The binder covered a surface of TsaE, a tRNA threonylcarbamoyladenosine biosynthesis protein from Bacillales, where loops bearing tryptophan, tyrosine and leucine lay beside a helix bearing two glutamates.

Target sequence: MVYEWHVYGVEETQRFAEMLGSRLAPGDLLALEGDLGAGKTTFTQGLARGLEVRGTVNSPTFTIIKEYQGRLPLYHMDVYRVGEDVDSLGLDDYFFGEGVTVVEWASLIEEVLPPERLTVTLRTTGESARLIQLVPEGDRYVKLCEEIEW

Starting minibinder, 91 residues: SKAEALVESLAKLAEEKGLDTEPVVKRTFFVIKKLLKKIAETNNEVKKQTYQSPAIEAIKMDFPVLTDDEIEKILKENGLDEVLARLRALR

Computed backbone of the complex, before any changes:
């Protein structure tokens, strides 16, 4: 089941992400995917605003995981540099914790991700046009997607 | 393998353009090999694109001296038509 919305420009992308972020709950897991230049950083910043995170949220590329505090903890992961030793990182403490987890490059570690998750894919459909695709896996995420009006 | 040939060609051209590829090439190969395998095993078009896009991103991130035209040529020469089509759609 795929839920899709067309958005136009950086501001609308961030407003959509902020709306989604305002509806996230403890333990929610988002796999963030997208075309190069489709606005993954813009989307993550919007999510952080919906979670009421103060300050700037940046990719944790070198540290793998950065933690922020908003109305819930935000665990921002970039797993590009994670190799075969992914199990030794203790990722389950984040996945099954009380915060929201956002994973960039999630395709590289699919085998260790919880099967219930929300995949957010950003696709370029024009110069300033994007398609936001949500693929929910699990009843929580299906309900979340069904309640979105955009 | 197609992943090995692709990464070798990309690295060779990047080195000709002055990039030292040694710090990244093993990671690039690991990432590309994994993603190309997932592309080959996937029948769902939406899911397949979720592997194609990061494959392109890895190439551009690890070999930043390469232009889109150069990357397209190397993808074509290595028979990676689906990834090539994805890159062209993003341009």

All structures and binding outcomes here were predicted rather than measured. Each candidate was made from the best design so far, called the working design. Substituted residues belong to the binder, and their contact partners to the target.

## Candidate 1

The substitutions p.Thr28Phe + p.Leu35Ile altered helix 2, where Thr28 grazed target Tyr80 and Leu35 rested against Leu108. In their presence, predicted binding appeared greatly diminished. No reliable pose emerged, leaving the cause unclear.

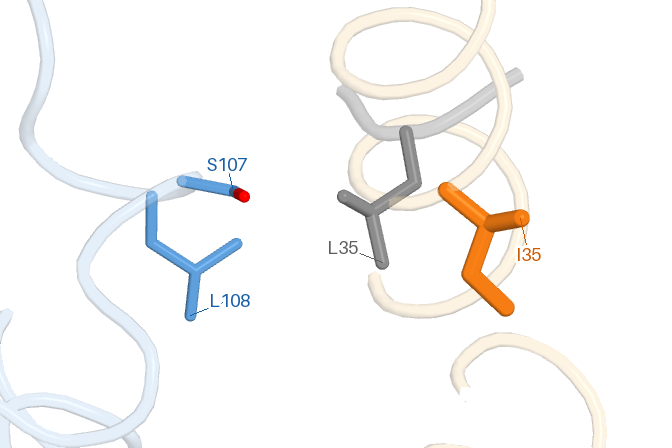
The p.Leu35Ile variant laid onto the earlier pose, with the old side chain gray, the new one orange, and target Ser107 and Leu108 blue. Dashes in these pictures mark polar contacts in a single prediction; only those that persist from model to model count as bonds in the text.

## Candidate 2

In helix 3, p.Asp62Leu replaced an aspartate hydrogen-bonded to target Tyr80. In this variant, predicted recognition improved, and it became the working design. Leu62 found no lasting partner, but binder Thr28 now bonded to Tyr80 and binder Val31 reached Trp105, suggesting an indirect benefit.

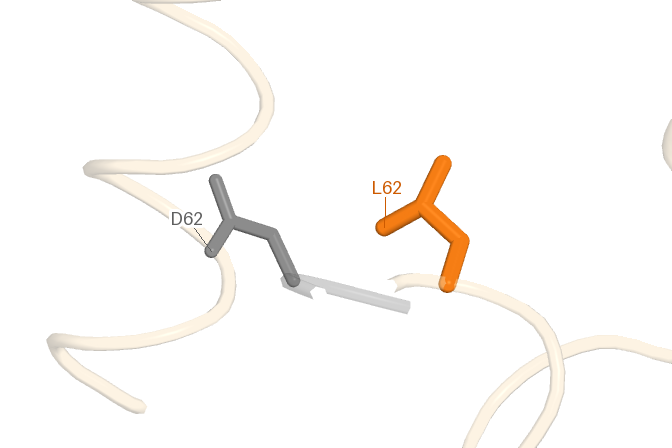
The p.Asp62Leu site, with the old binder laid onto the new pose and no target residue close enough to draw.

## Candidate 3

Before p.Leu35Phe + p.Glu57Lys, Leu35 touched target Ser107 and Leu108, while Glu57 met Leu36 and Trp105 and paired with Lys40. With these changes, the complex was expected to form far less readily. No dependable pose resulted; crowding at 35 or repulsion from target Lys40 may have contributed.

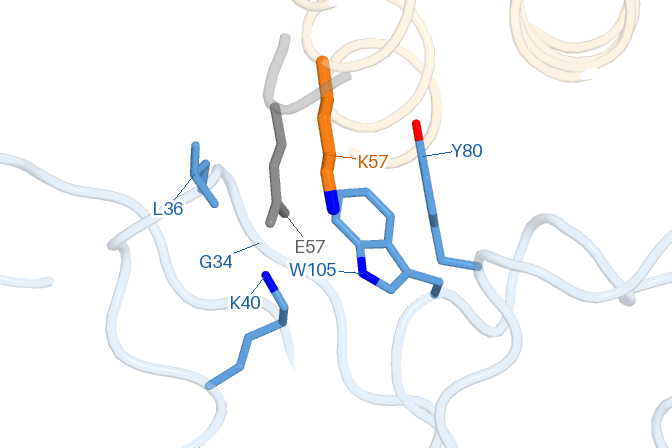
The p.Glu57Lys site with target Leu36, Lys40 and Trp105.

## Candidate 4

The pair p.Pro54Asp + p.Glu57Arg replaced a proline lying against target Trp105 and the same glutamate. It seemed favorable to predicted binding and was kept. Asp54 hydrogen-bonded to Ser107, while Arg57 formed a salt bridge with Glu33 and bonded to the Gly34 backbone. These links perhaps outweighed the like charges near each new residue.

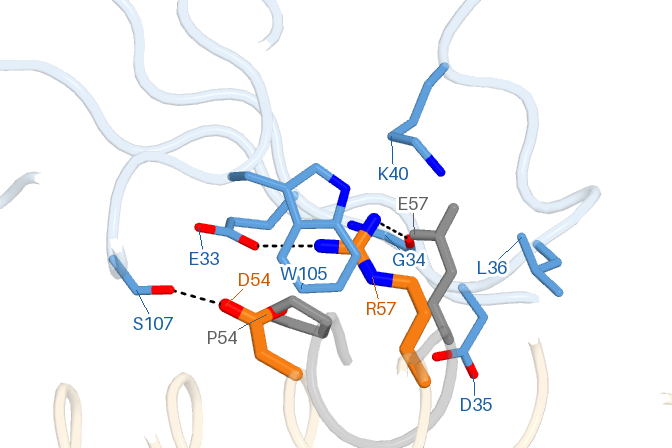
The p.Pro54Asp + p.Glu57Arg sites with target Glu33, Gly34, Trp105 and Ser107.

## Candidate 5

In p.Thr28Val + p.Phe30Tyr + p.Met61Lys, the threonine had bonded to target Tyr80, the phenylalanine had brushed Glu84, and the methionine had spanned Leu36, Tyr80 and Trp105. Modelled binding appeared sharply diminished. Val28 disengaged, Tyr30 met Gly83 and Glu84, and Lys61 retained only Tyr80. A charge probably suited that hydrophobic patch poorly, though it was not tested alone.

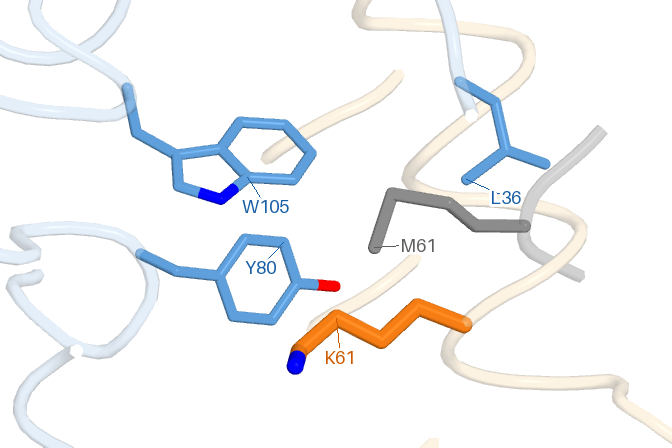
The p.Met61Lys site with target Leu36, Tyr80 and Trp105.

## Candidate 6

The substitutions p.Lys34Met + p.Lys38Leu replaced lysines that respectively bonded to the target's Leu108 backbone and paired with Glu110. Predicted recognition was far poorer than in the working design. Met34 still lay against Leu108 and Leu38 skimmed Ser107, but nonpolar contact apparently could not replace the amino groups' interactions.

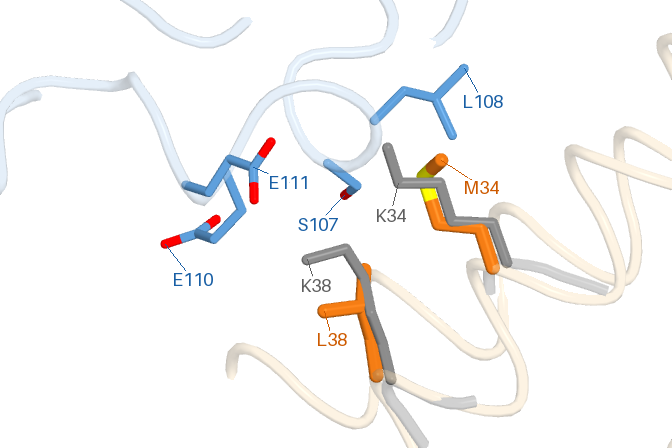
The p.Lys34Met + p.Lys38Leu sites with target Ser107, Leu108, Glu110 and Glu111.

## Candidate 7

Before p.Ala58Ile + p.Met61Ile, Ala58 just reached target Trp105, and Met61 covered Leu36, Tyr80 and Trp105. The altered binder was predicted to form its complex much less readily. Its placement was uncertain, though β-branched side chains may have fitted this helical face badly.

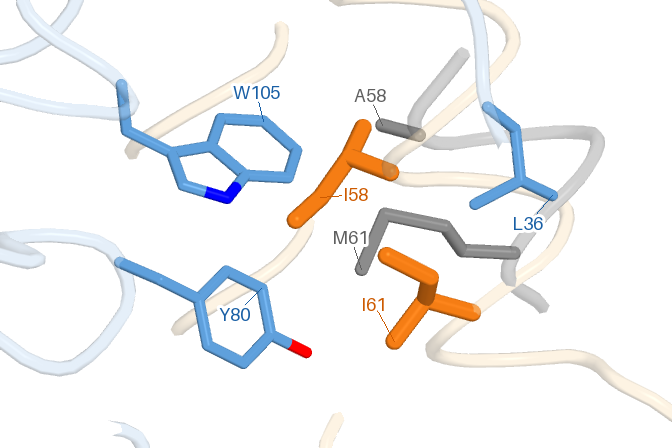
The p.Ala58Ile + p.Met61Ile sites with target Leu36, Tyr80 and Trp105.

## Candidate 8

The single substitution p.Lys47Asn replaced a lysine bridging target Glu110 and Glu137, near Arg117. Placed in the working design, it seemed unfavorable to predicted binding. The shorter, neutral Asn47 held no steady contact, suggesting that attraction to the glutamates had outweighed repulsion from the arginine.

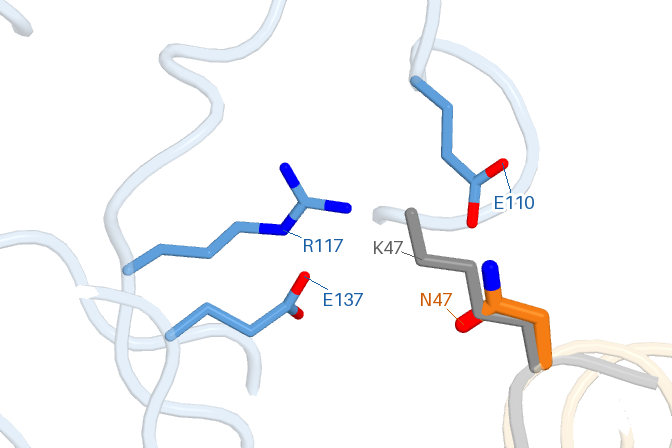
The p.Lys47Asn site with target Glu110, Arg117 and Glu137.

## Candidate 9

The pair p.Arg57Tyr + p.Leu90Trp changed the arginine bonded to target Glu33 and Gly34, and a helix 5 leucine touching Arg123. In its presence, computed binding appeared diminished. Both aromatic residues preserved their predecessors' packing, but Tyr57 lacked the polar links, a possible reason for the decline.

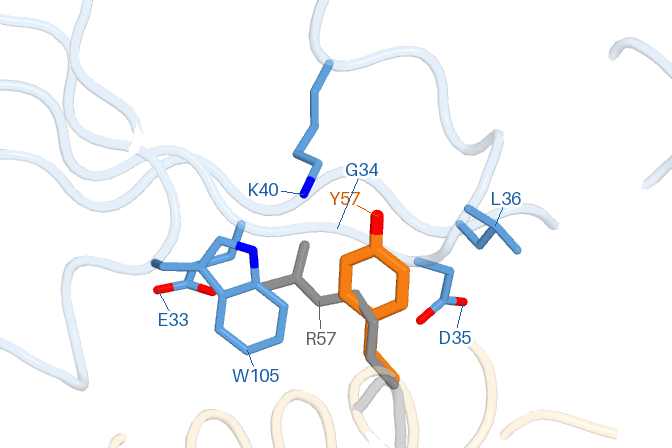
The p.Arg57Tyr site with target Glu33, Gly34, Leu36 and Trp105.

## Candidate 10

In p.Asp54Tyr + p.Arg57Ile, the aspartate had bonded to target Ser107 and the arginine to Glu33 and Gly34. This variant's predicted recognition was much poorer. Tyr54 took up hydrogen bonds to Glu33 and Gly34, while Ile57 touched only Leu36 and Trp105. The new bonds perhaps failed to compensate for the lost salt bridge and Ser107 bond.

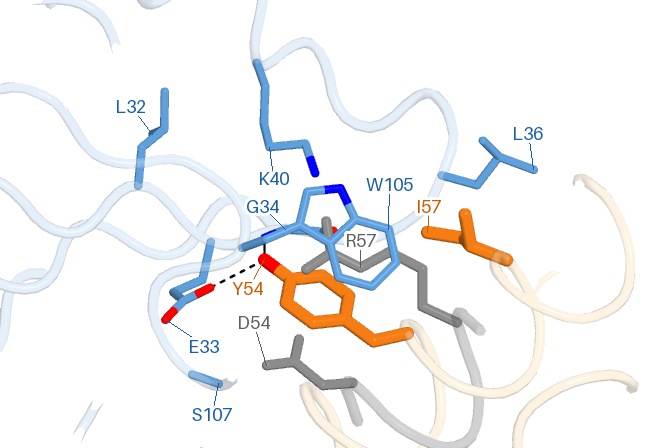
The p.Asp54Tyr + p.Arg57Ile sites with target Glu33, Gly34, Trp105 and Ser107.

## Candidate 11

The substitutions p.Val31Ile + p.Asp54Ala replaced a valine nestled against target Tyr80 and Leu108, and the aspartate contacting Trp105 and Ser107. The complex was then expected to form far less readily. Without a trustworthy pose, added bulk at 31 and lost hydrogen bonding at 54 remained conjectures.

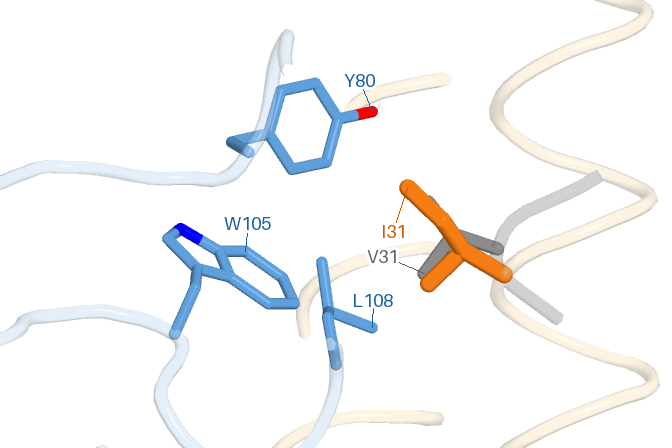
The p.Val31Ile site with target Tyr80, Trp105 and Leu108.

## Candidate 12

Neither residue replaced in p.Leu62Asp + p.Arg86Lys had a steady target partner. The pair seemed favorable to modelled binding and was carried forward. Asp62 regained its Tyr80 hydrogen bond, and Lys86 formed a salt bridge with Asp35. Since removing Asp62 had earlier helped, its value probably depended on the accompanying sequence.

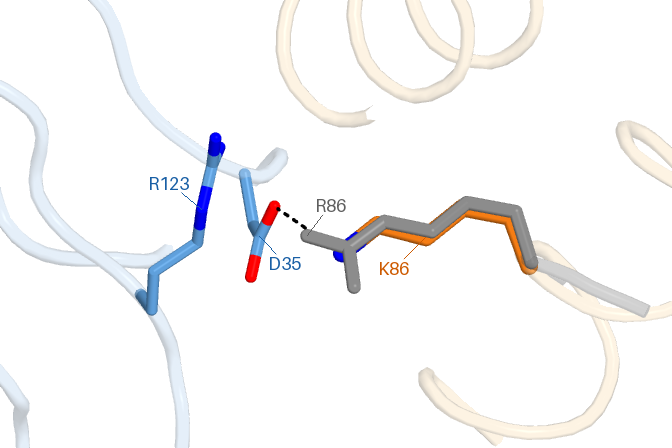
The p.Arg86Lys site with target Asp35 and Arg123, the old binder laid onto the new pose.

## Candidate 13

Before p.Arg57Lys + p.Leu90Tyr, Arg57 lay against target Leu36 and Trp105, now without its Glu33 bridge, and Leu90 touched Asp35. With both substitutions, predicted binding appeared diminished. Lys57 kept that packing and bonded to Gly34, but Tyr90 disengaged and binder Lys86 lost its salt bridge, suggesting a loosened helix 5 contact.

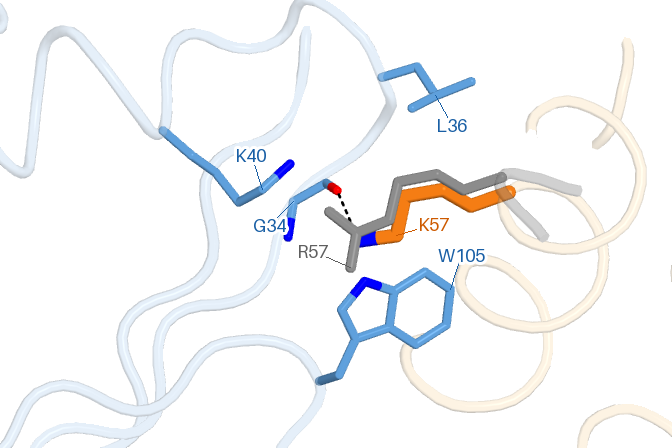
The p.Arg57Lys site with target Gly34, Leu36, Lys40 and Trp105.

## Candidate 14

The pair p.Arg57His + p.Leu90Asp changed the same contacts with target Leu36, Trp105 and Asp35. Predicted recognition roughly equalled that of the working design, which was retained. His57 kept the packing without a like charge near Lys40, possibly offsetting repulsion between binder Asp90 and target Asp35.

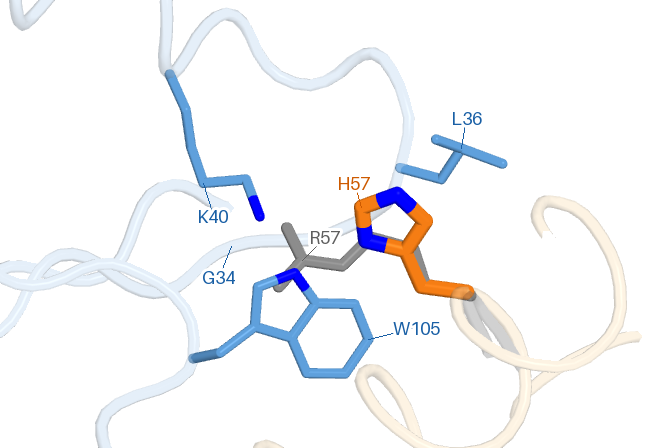
The p.Arg57His site with target Gly34, Leu36, Lys40 and Trp105.

## Candidate 15

In p.Arg27Ile + p.Lys38Glu + p.Lys60Ser, Arg27 had touched target Tyr80 and Arg81, Lys38 had paired with Glu110, and Lys60 had met Leu36. The complex was predicted to form much less readily. Ile27 retained only Arg81, and the other two disengaged. Charge reversal beside the acidic target helix plausibly contributed.

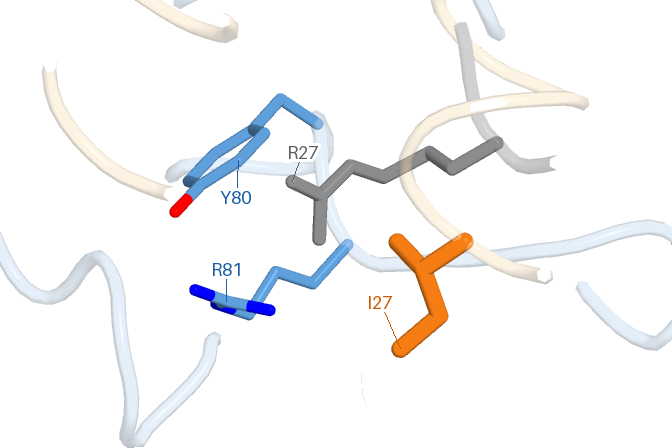
The p.Arg27Ile site with target Tyr80 and Arg81.

## Candidate 16

Before p.Leu35Met + p.Ser53Val + p.Arg57Phe, Leu35 touched target Leu108, Ser53 hydrogen-bonded to Asp35, and Arg57 met Leu36 and Trp105. The combination seemed strongly unfavorable to predicted binding. Met35 and Phe57 maintained packing, but Val53 only grazed the target and binder Lys86 lost its bridge, so leaving Asp35 without these polar partners may have mattered.

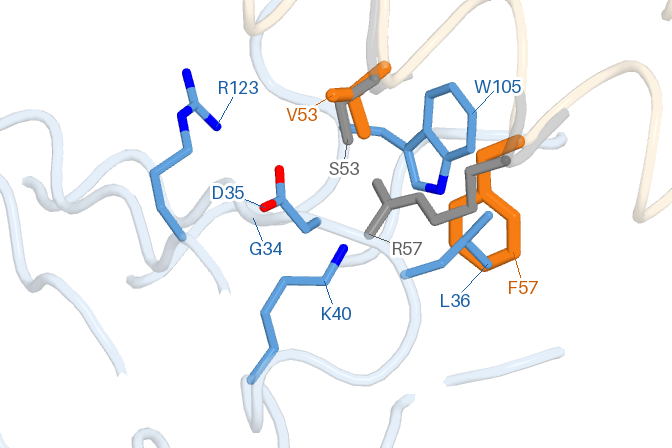
The p.Ser53Val + p.Arg57Phe sites with target Asp35, Leu36 and Trp105.

## Candidate 17

The substitutions p.Arg27Gly + p.Ser53Lys + p.Arg57Glu replaced residues contacting, respectively, target Tyr80 and Arg81, Asp35, and Leu36 and Trp105. In their presence, modelled binding appeared diminished. Gly27 lost contact, Lys53 paired with Glu33, and Glu57 left Trp105 and sat near the like-charged Asp35. The losses presumably outweighed the new salt bridge.

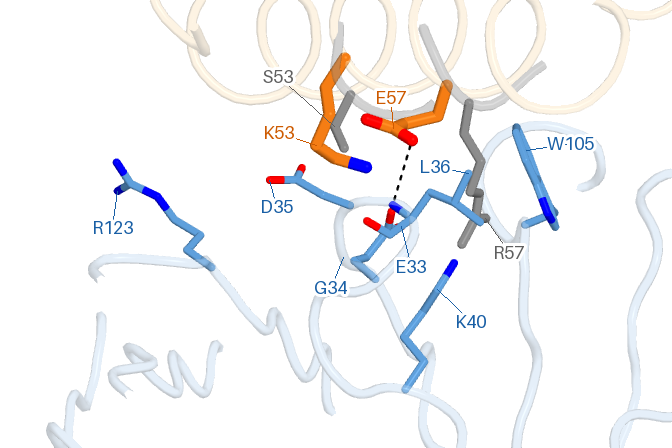
The p.Ser53Lys + p.Arg57Glu sites with target Glu33, Asp35, Leu36 and Trp105.

## Candidate 18

Before p.Val46Tyr + p.Thr50Asn + p.Asp68Leu, the Val46 backbone bonded to target Arg123, Thr50 contacted Glu33 and Arg123, and Asp68 had no steady partner. In this variant, predicted recognition improved, and the substitutions were kept. Tyr46 lay across Thr119, Thr121, Gln133 and Val135, both it and Asn50 hydrogen-bonded to Thr121, and Leu68 brushed Leu36. Wider coverage of the target's strands likely helped, although no substitution was isolated.

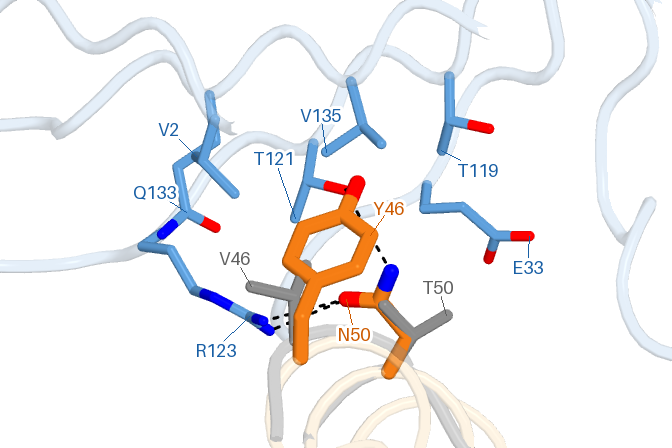
The p.Val46Tyr + p.Thr50Asn sites with target Thr119, Thr121, Arg123, Gln133 and Val135.

## The resulting design

Candidate 18 was the best overall, with a confidently modelled interface and predicted binding far better than at the start. It carried p.Val46Tyr + p.Thr50Asn + p.Pro54Asp + p.Glu57Arg + p.Asp68Leu + p.Arg86Lys, position 62 having returned to aspartate.

Final sequence: SKAEALVESLAKLAEEKGLDTEPVVKRTFFVIKKLLKKIAETNNEYKKQNYQSDAIRAIKMDFPVLTLDEIEKILKENGLDEVLAKLRALR

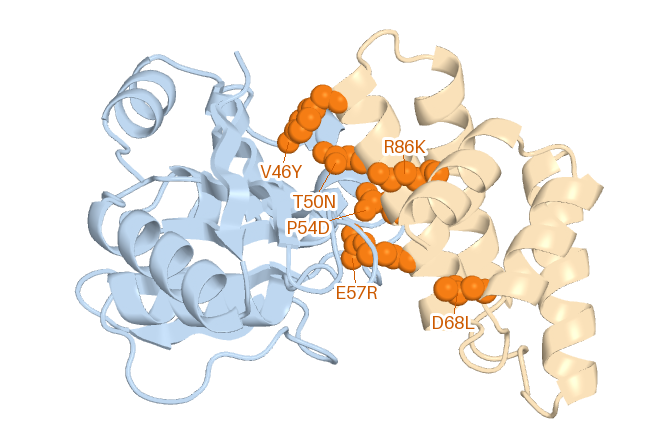
The final complex, with the target pale blue, the binder pale orange, and side chains differing from the start as orange spheres.

The predictions favored a nonpolar center, with binder Val31, Leu35, Ala58 and Met61 covering target Tyr80, Trp105 and Leu108. Around it, they favored lysines at binder positions 34, 38 and 47 toward the acidic helix, Ser53 and Lys86 toward target Asp35, and Tyr46 with Asn50 over the strands. Binder Asp54 with Arg57 combined hydrogen bonding with packing against target Trp105, although histidine at 57 was tolerated alongside Asp90.

They disfavored candidates that added bulk, β-branching or charge to the center, removed those lysines, or put tyrosine, phenylalanine or isoleucine at 57. Because most substitutions came in groups, the preference was clearer for the overall pattern than for any one residue: a closely fitted hydrophobic center bordered by hydrogen bonds and salt bridges.